Substitutions in a minibinder against DsbD

The target was a bacterial thiol:disulfide interchange protein DsbD N-terminal domain-containing protein.

Target sequence: MKKTLFLIFYLLCGGYTKADQDISFMYLQDNEIKPADEVFVMSYSEDGDVLKVNWSIEDGYYLYFDSILIKENQKIVDFDVTDGMIIDHEDEFFGETKIIRNILEISSIEEIETNLIEIAYQGCSDRGFCYPVQNKNIR

Starting binder sequence: QKKKRNRSYRNSIEAAKEFEEKQDKKEERVEEFLRELKGKGLTDEEFEFLREFPIPSDLRKEIIEKLKQ

The two are predicted to dock like this:
């Protein structure tokens, strides 16, 4: 686990230094692209064995509802939406979908029993680009 | 089974798995697209950067046009 995290950090730092000048035309178009963690700010809390997960979503961005997962030991589990509005949407990336803007809160239905919890989610910008799937380990 | 809560909306595991399949297919198409660009002069570093960095659709089209010349 620590070696994997260190390798990822090293690759990110090392991989971007040489590429920045060869990819500079992306920045010359005044196309500042914020990191996913800046526009989709996830937090979580536990009340006993029940997990609550919250997202703050920047204006002009959205999450795909069906992309949102709580995985316990790599198995997708049920959750309820306790805050946020699910709306119909169409885009060039996934066609007709359901999305959330602004905020989302979800709560696990069954008690979470293990220490292997991963949260997955994916979102896009109204400017016409999508982020890779985000995966966060929280226990 | 433990206590269940009152719900207003609930996820669908079936819908989530179907969406995950679409995500995987889209990732394969992005990888194939970037591999085609790599064959037309994209460096290994540019390939890895573009794979991890989101690309606006209009900029992606512009890159393709540049590489076709």

All structures and binding outcomes here were predicted by computation, and none was measured.

Round 1. The starting binder, the first parent, received I13L+Q23M+F49L. Its Ile13 had touched target Ile76 and Val77, its Gln23 had met target Phe94 and Val133 and hydrogen-bonded to Gln122, and its Phe49 had no steady contact. Predicted binding was far weaker, and no reliable pose emerged. Losing the Gln23 amide may have mattered, although the substitutions were not separated.

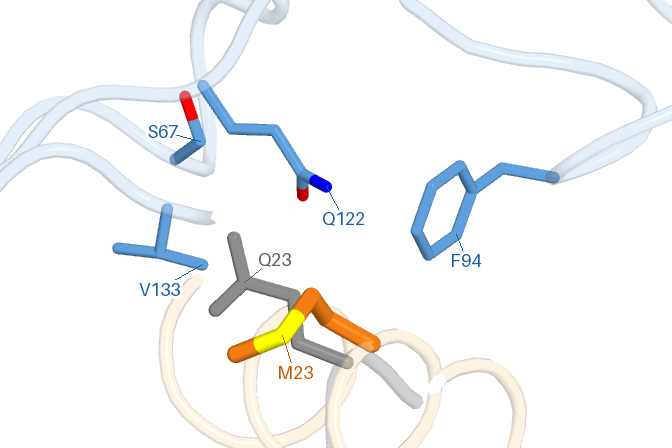
Q23M overlaid on the parent's pose, with the old side chain gray, the new one orange, and target Ser67, Phe94, Gln122 and Val133 blue. These views use one predicted model apiece and draw its polar contacts as dashes; some don't hold up in repeat predictions, and the text doesn't count them.

Round 2. K4Y+N11R+E20H replaced noncontacting Lys4, Asn11, which hydrogen-bonded to the backbone of target Val77 and Phe79, and Glu20, which paired with target Lys71. The variant came out behind in the prediction. In a shifted pose, Arg11 bonded to the backbone of target Ile68, and His20 to that of target Ser67. These bonds apparently did not repay the lost ones.

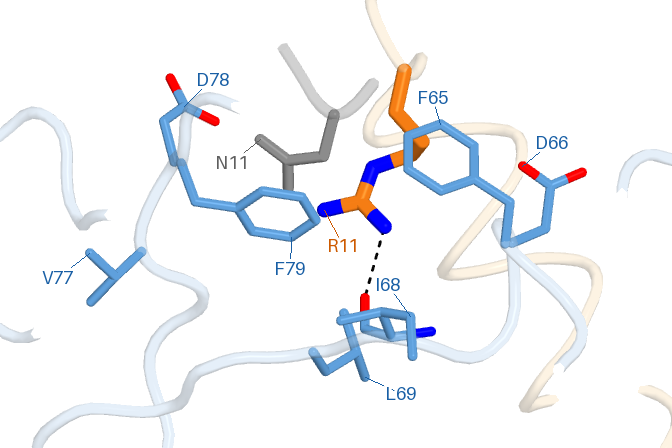
N11R among target Phe65, Ile68, Val77 and Phe79.

Round 3. Before F19L+E52F+P56F, binder Phe19 lay against target Tyr64, Asp66, Ser67 and Phe94, while binder Glu52 grazed target Pro132 and binder Pro56 rested on target Phe129. The combination was predicted to be strongly deleterious. It could not be placed with confidence, perhaps because leucine covers less surface than an aromatic ring.

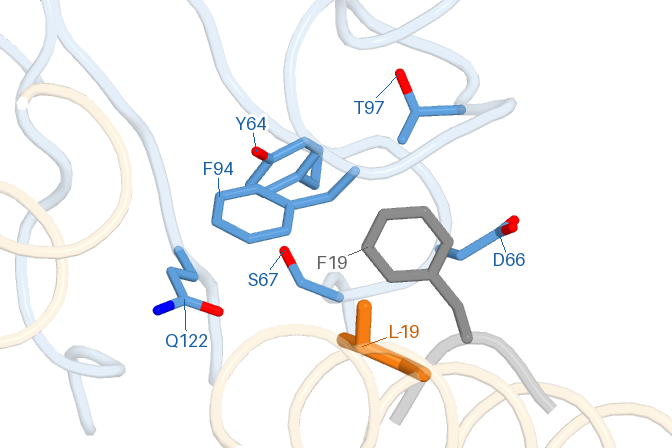
F19L beside target Tyr64, Asp66, Ser67 and Phe94.

Round 4. N11H+A16V+F19M altered the binder's hydrogen-bonding Asn11, its well-packed Phe19, and Ala16, which lightly touched target Asp66 and Leu69. This design fell far behind in the prediction, without a dependable pose. Ring loss, crowding by valine or disturbed loop bonds could each have contributed.

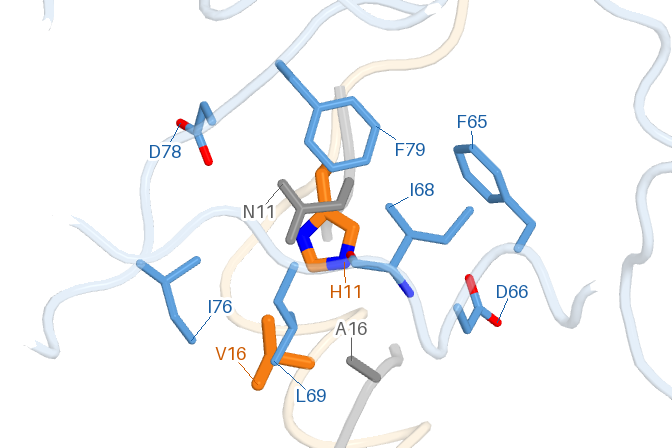
N11H+A16V near target Asp66, Leu69, Asp78 and Phe79.

Round 5. A16N alone enlarged the small binder residue facing target Asp66 and Leu69. Predicted binding was weaker. Asn16 bonded to the target Asp66 backbone, but the binder shifted, losing contacts with target Ile76 and Val77 and the salt bridge to Lys71. Accommodating the larger side chain probably cost more than its bond returned.

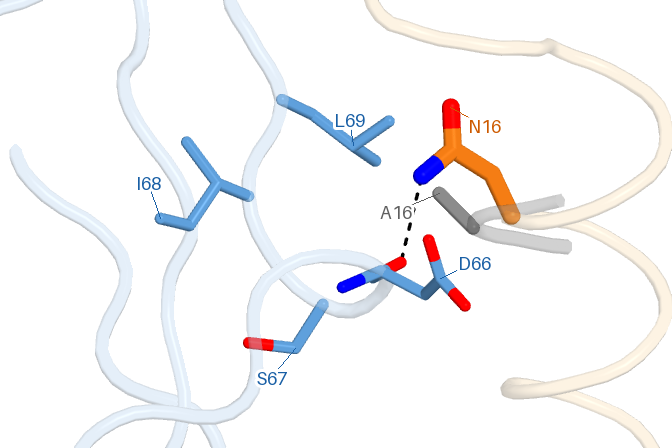
A16N with target Asp66, Ser67, Ile68 and Leu69.

Round 6. In K22E+E46F+L59F, only Lys22 had held a steady contact, with target Phe94. Predicted binding was much weaker, and the pose was uncertain. One possible cause was the negative charge introduced near target Glu96, though either new phenylalanine might also have disturbed the binder.

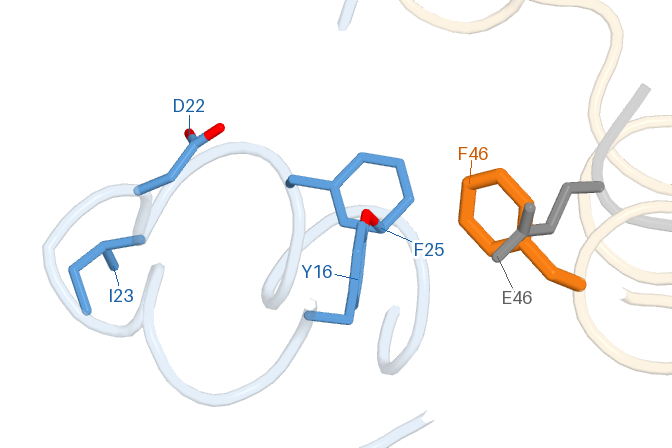
E46F near target Tyr16, Asp22, Ile23 and Phe25.

Round 7. N11P+Q23L+E62K replaced two hydrogen-bonding binder residues, Asn11 and Gln23, along with noncontacting Glu62. The prediction put the variant far behind, and its position on the target was unresolved. Proline lacks a backbone NH and leucine lacks a polar side chain, so bonds may have failed at both sites.

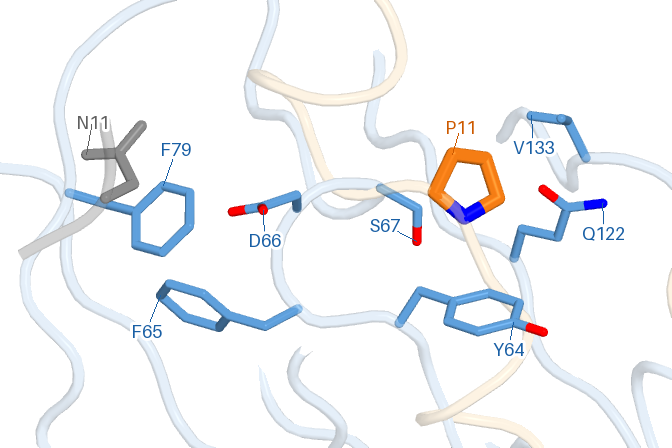
N11P overlaid on the parent's pose, with target Phe65, Asp66 and Phe79.

Round 8. E45K reversed the charge of a second-helix binder residue with no steady target contact. The substitution was predicted to be neutral and was not kept. Lys45 also found no partner, which may explain the tolerance, although the pose moved and binder Ser57 lost its backbone-to-backbone bond with target Gly128.

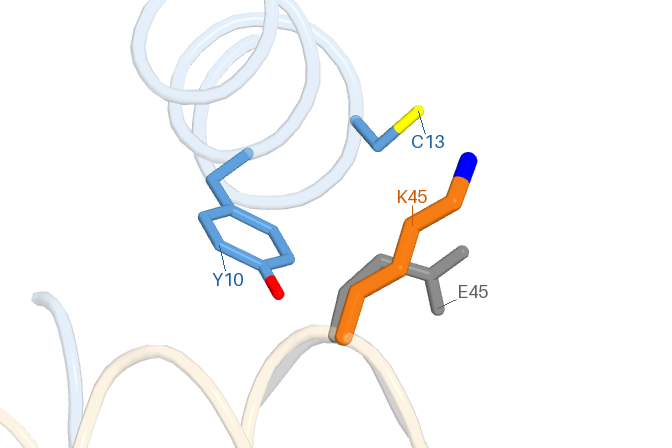
E45K with target Tyr10 and Cys13, the parent overlaid on the new pose.

Round 9. P56S replaced the binder loop proline resting on target Phe129. It came out ahead in the prediction and became the parent. Ser56 formed a backbone hydrogen bond with target Gly128, plausibly using the NH that proline lacks. As the pose shifted, binder Lys22 gained bonds to the backbone of target Phe94 and Glu96, while the salt bridge to target Lys71 disappeared.

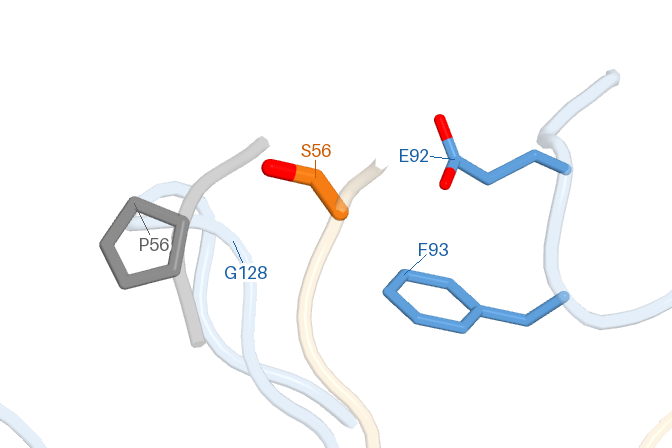
P56S with target Glu92, Phe93 and Gly128, the parent overlaid on the new pose.

Round 10. R29Y+E52Y+S57H changed Arg29, which brushed target Glu92 and Phe93; Glu52, which brushed target Cys130 through Pro132; and Ser57, which bonded to target Glu92 through both backbone and side chain. The set was predicted to be deleterious. Tyr29 bonded to that glutamate, but His57 kept only the backbone bond, and binder Leu59 left target Gly128. The larger residues may have unseated this region.

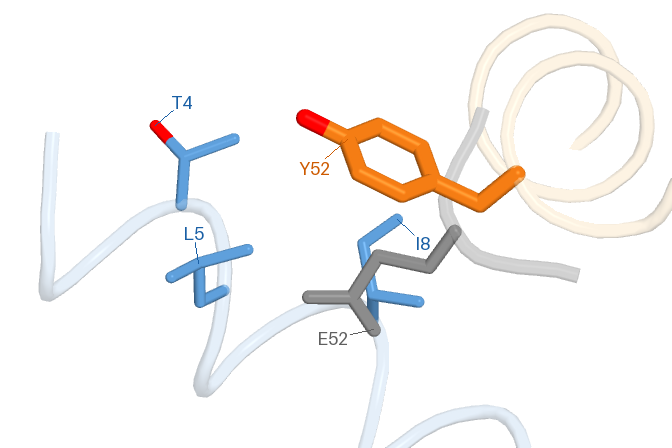
E52Y with target Thr4, Leu5 and Ile8.

Round 11. F19Y added a hydroxyl to the binder ring lying against target Tyr64, Asp66, Ser67 and Phe94. Predicted binding weakened. Tyr19 kept those neighbors and bonded to target Gln122, but the pose moved, bringing binder Glu18 near the like-charged target Asp66 and detaching binder Tyr9 from target Val81 and Ile86. The hydroxyl seemed to require an unfavorable adjustment.

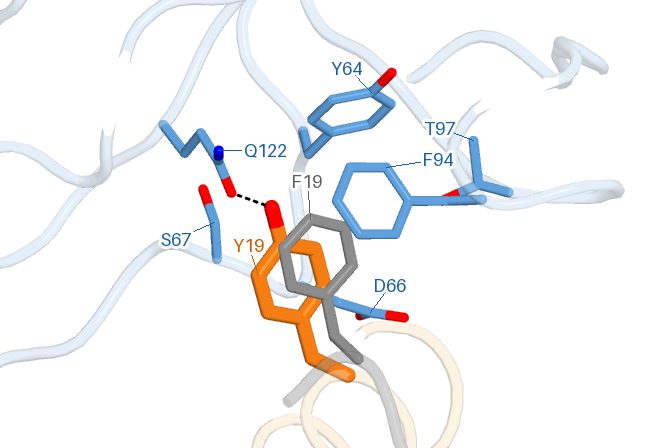
F19Y among target Tyr64, Asp66, Phe94 and Gln122.

Round 12. K22G+E46R+E62P replaced Lys22, bonded to the backbone of target Phe94 and Glu96; Glu46, which skimmed target Phe25; and noncontacting Glu62. The design came out far behind in the prediction. Arg46 met target Phe25 and Pro62 met target Leu28, but Gly22 lost both bonds. That loss, or helix destabilization by glycine and proline, could explain the decline.

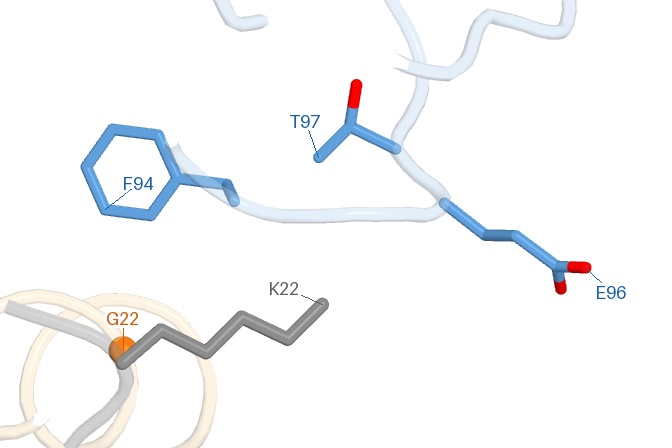
K22G beside target Phe94, Glu96 and Thr97.

Round 13. Q23L alone replaced the binder glutamine that touched target Phe94 and hydrogen-bonded to Gln122. It was predicted to be strongly deleterious, leaving no trustworthy pose. Since leucine is similar in size, the missing amide was the likely cause, consistent with rounds 1 and 7.

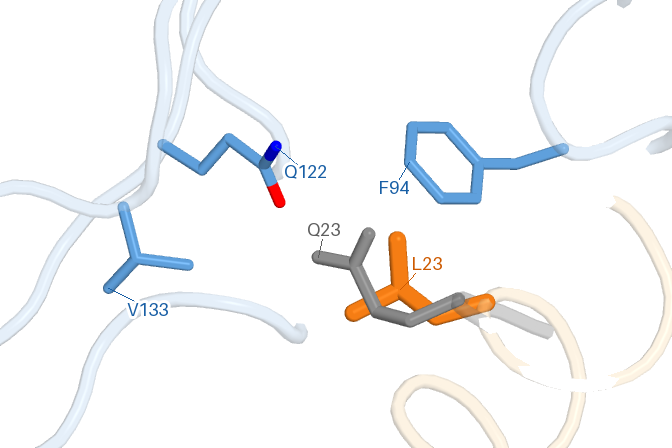
Q23L near target Phe94, Gln122 and Val133.

Round 14. E45S+L50Y+E62K changed binder helix positions that lacked steady target contacts. Predicted binding was about the same, and the parent stayed. Tyr50 only grazed target Ser24, Tyr27 and Leu28, and the other two remained free, suggesting that these positions contributed little.

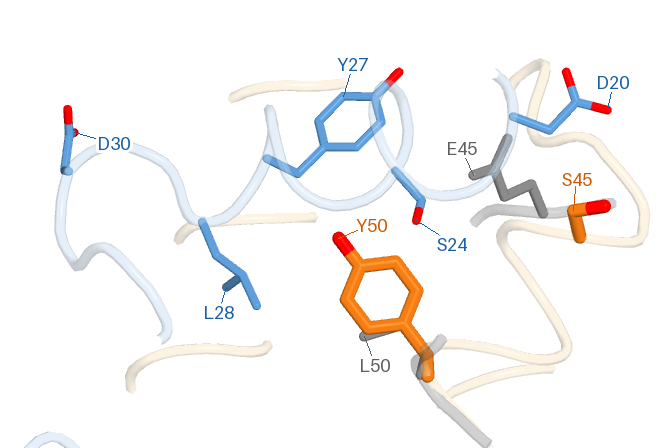
L50Y+E45S with target Ser24, Tyr27 and Leu28.

Round 15. Before N6E+Y9G+K66R, binder Asn6 brushed target Val81, binder Tyr9 bonded to that valine's backbone and touched target Ile86, and binder Lys66 had no steady partner. Predicted binding was stronger, making this the parent. Glu6 and Gly9 made no steady contacts, and Arg66 grazed target Met26. Binder Arg10, however, traded its salt bridge with target Asp80 for bonds to the backbone of target Phe65 and Ile68. Glycine's flexibility may have allowed this, though its effect was not isolated.

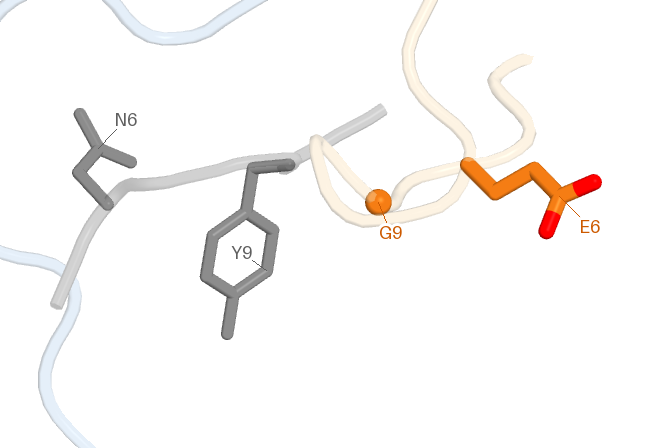
Y9G+N6E, the parent overlaid on the new pose, with no target residue close enough to draw.

Round 16. F53H+I55L+L59I altered Phe53, against target Tyr131 and Pro132; Ile55, loosely touching target Phe129 and nearby residues; and Leu59, against target Gly128. The combination was predicted to be beneficial and became the parent. His53 and Ile59 preserved the old contacts, while Leu55 settled onto target Phe129. Target Glu92 gained a salt bridge with binder Arg60 and lost a bond to binder Ser57. A closer loop fit may have helped, but no single substitution could be credited.

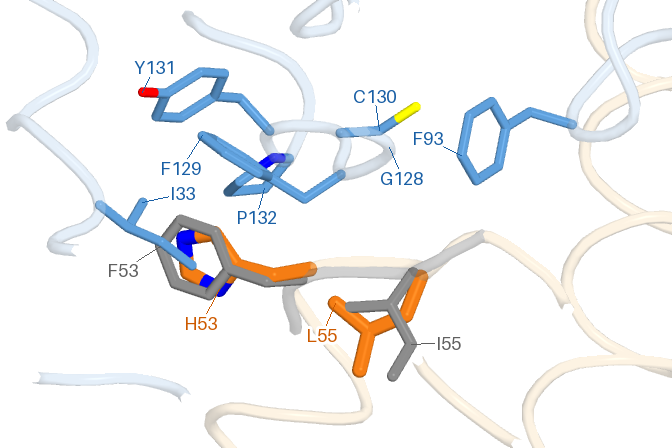
F53H+I55L beside target Phe129, Tyr131 and Pro132.

Round 17. N11P+F19Y+P54N changed Asn11, now only brushing target Asp78; the well-packed Phe19; and Pro54, which touched target Phe93 and shared a backbone bond with target Cys130. Predicted binding was far weaker. Asn54 kept that bond, but Tyr19 lost contact with target Tyr64 and Phe94, and binder Arg10 and Ser12 lost hydrogen bonds. Proline may have distorted its neighbors, compounding a poorer ring fit.

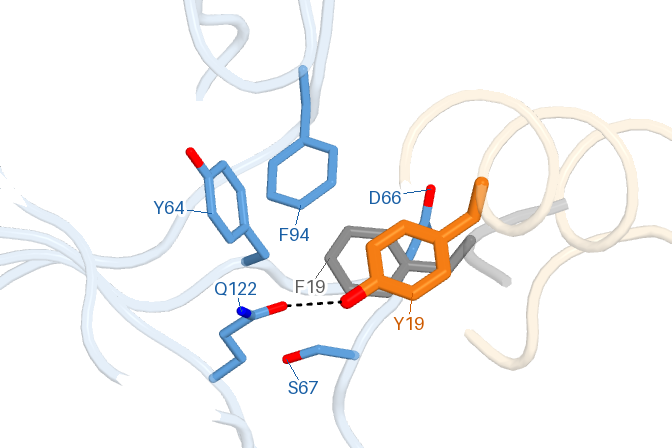
F19Y with target Tyr64, Ser67, Phe94 and Gln122.

Round 18. R7V+V30N+E52D replaced Arg7, which skimmed target Asp80; noncontacting Val30; and Glu52, at the edge of target Cys130 through Pro132. The variant came out level in the prediction and was not kept. Asp52 rested on target Pro132, and binder Lys26 gained contact with target Phe93, while binder Lys22 left target Thr97. These small changes may have canceled out.

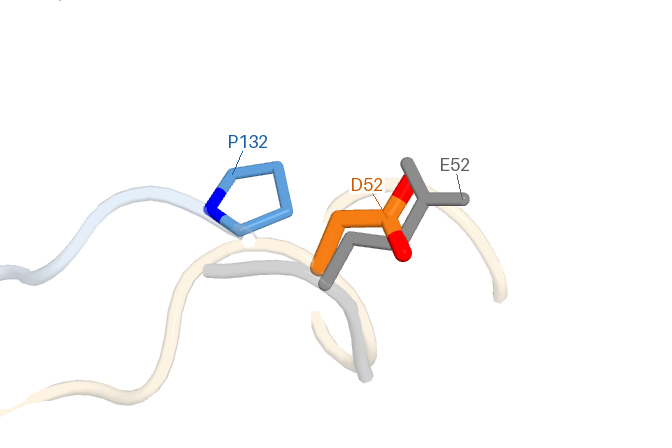
E52D beside target Pro132.

The best design came from round 16 and carried N6E+Y9G+F53H+I55L+P56S+L59I+K66R. Its predicted binding was far stronger than the starting binder's, and its interface was modelled with confidence.

Final binder sequence: QKKKRERSGRNSIEAAKEFEEKQDKKEERVEEFLRELKGKGLTDEEFEFLREHPLSSDIRKEIIERLKQ

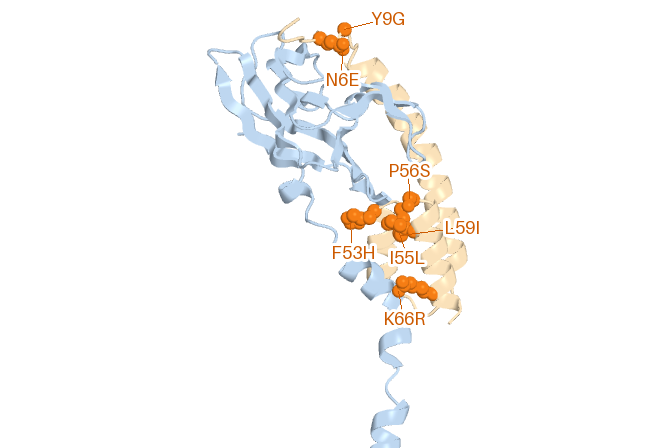
The final complex, with the target pale blue, the binder pale orange and side chains differing from the start as orange spheres.

Against this target, the predictions favored a binder helix presenting a plain aromatic ring at 19 to target Tyr64 and Phe94, and a glutamine amide at 23 to target Gln122. They also favored a small residue at 16 and, less certainly, a lysine at 22 reaching the target backbone.

On either side of that helix, they favored backbone hydrogen bonding. Binder Arg10 engaged target Phe65 and Ile68, while binder Pro54 and Ser56 engaged target Cys130 and Gly128. Hydrophobic Leu55 on target Phe129 and positive Arg60 beside target Glu92 supported the second site, although neither was tested alone.

The predictions disfavored hydrophobic replacements at binder position 23, tyrosine at 19, asparagine at 16 and proline at 56. Combinations that removed the ring at 19 or the lysine at 22, or replaced Asn11, also fell behind. An added hydrogen bond was no guarantee of predicted improvement when the rest of the interface moved to accommodate it.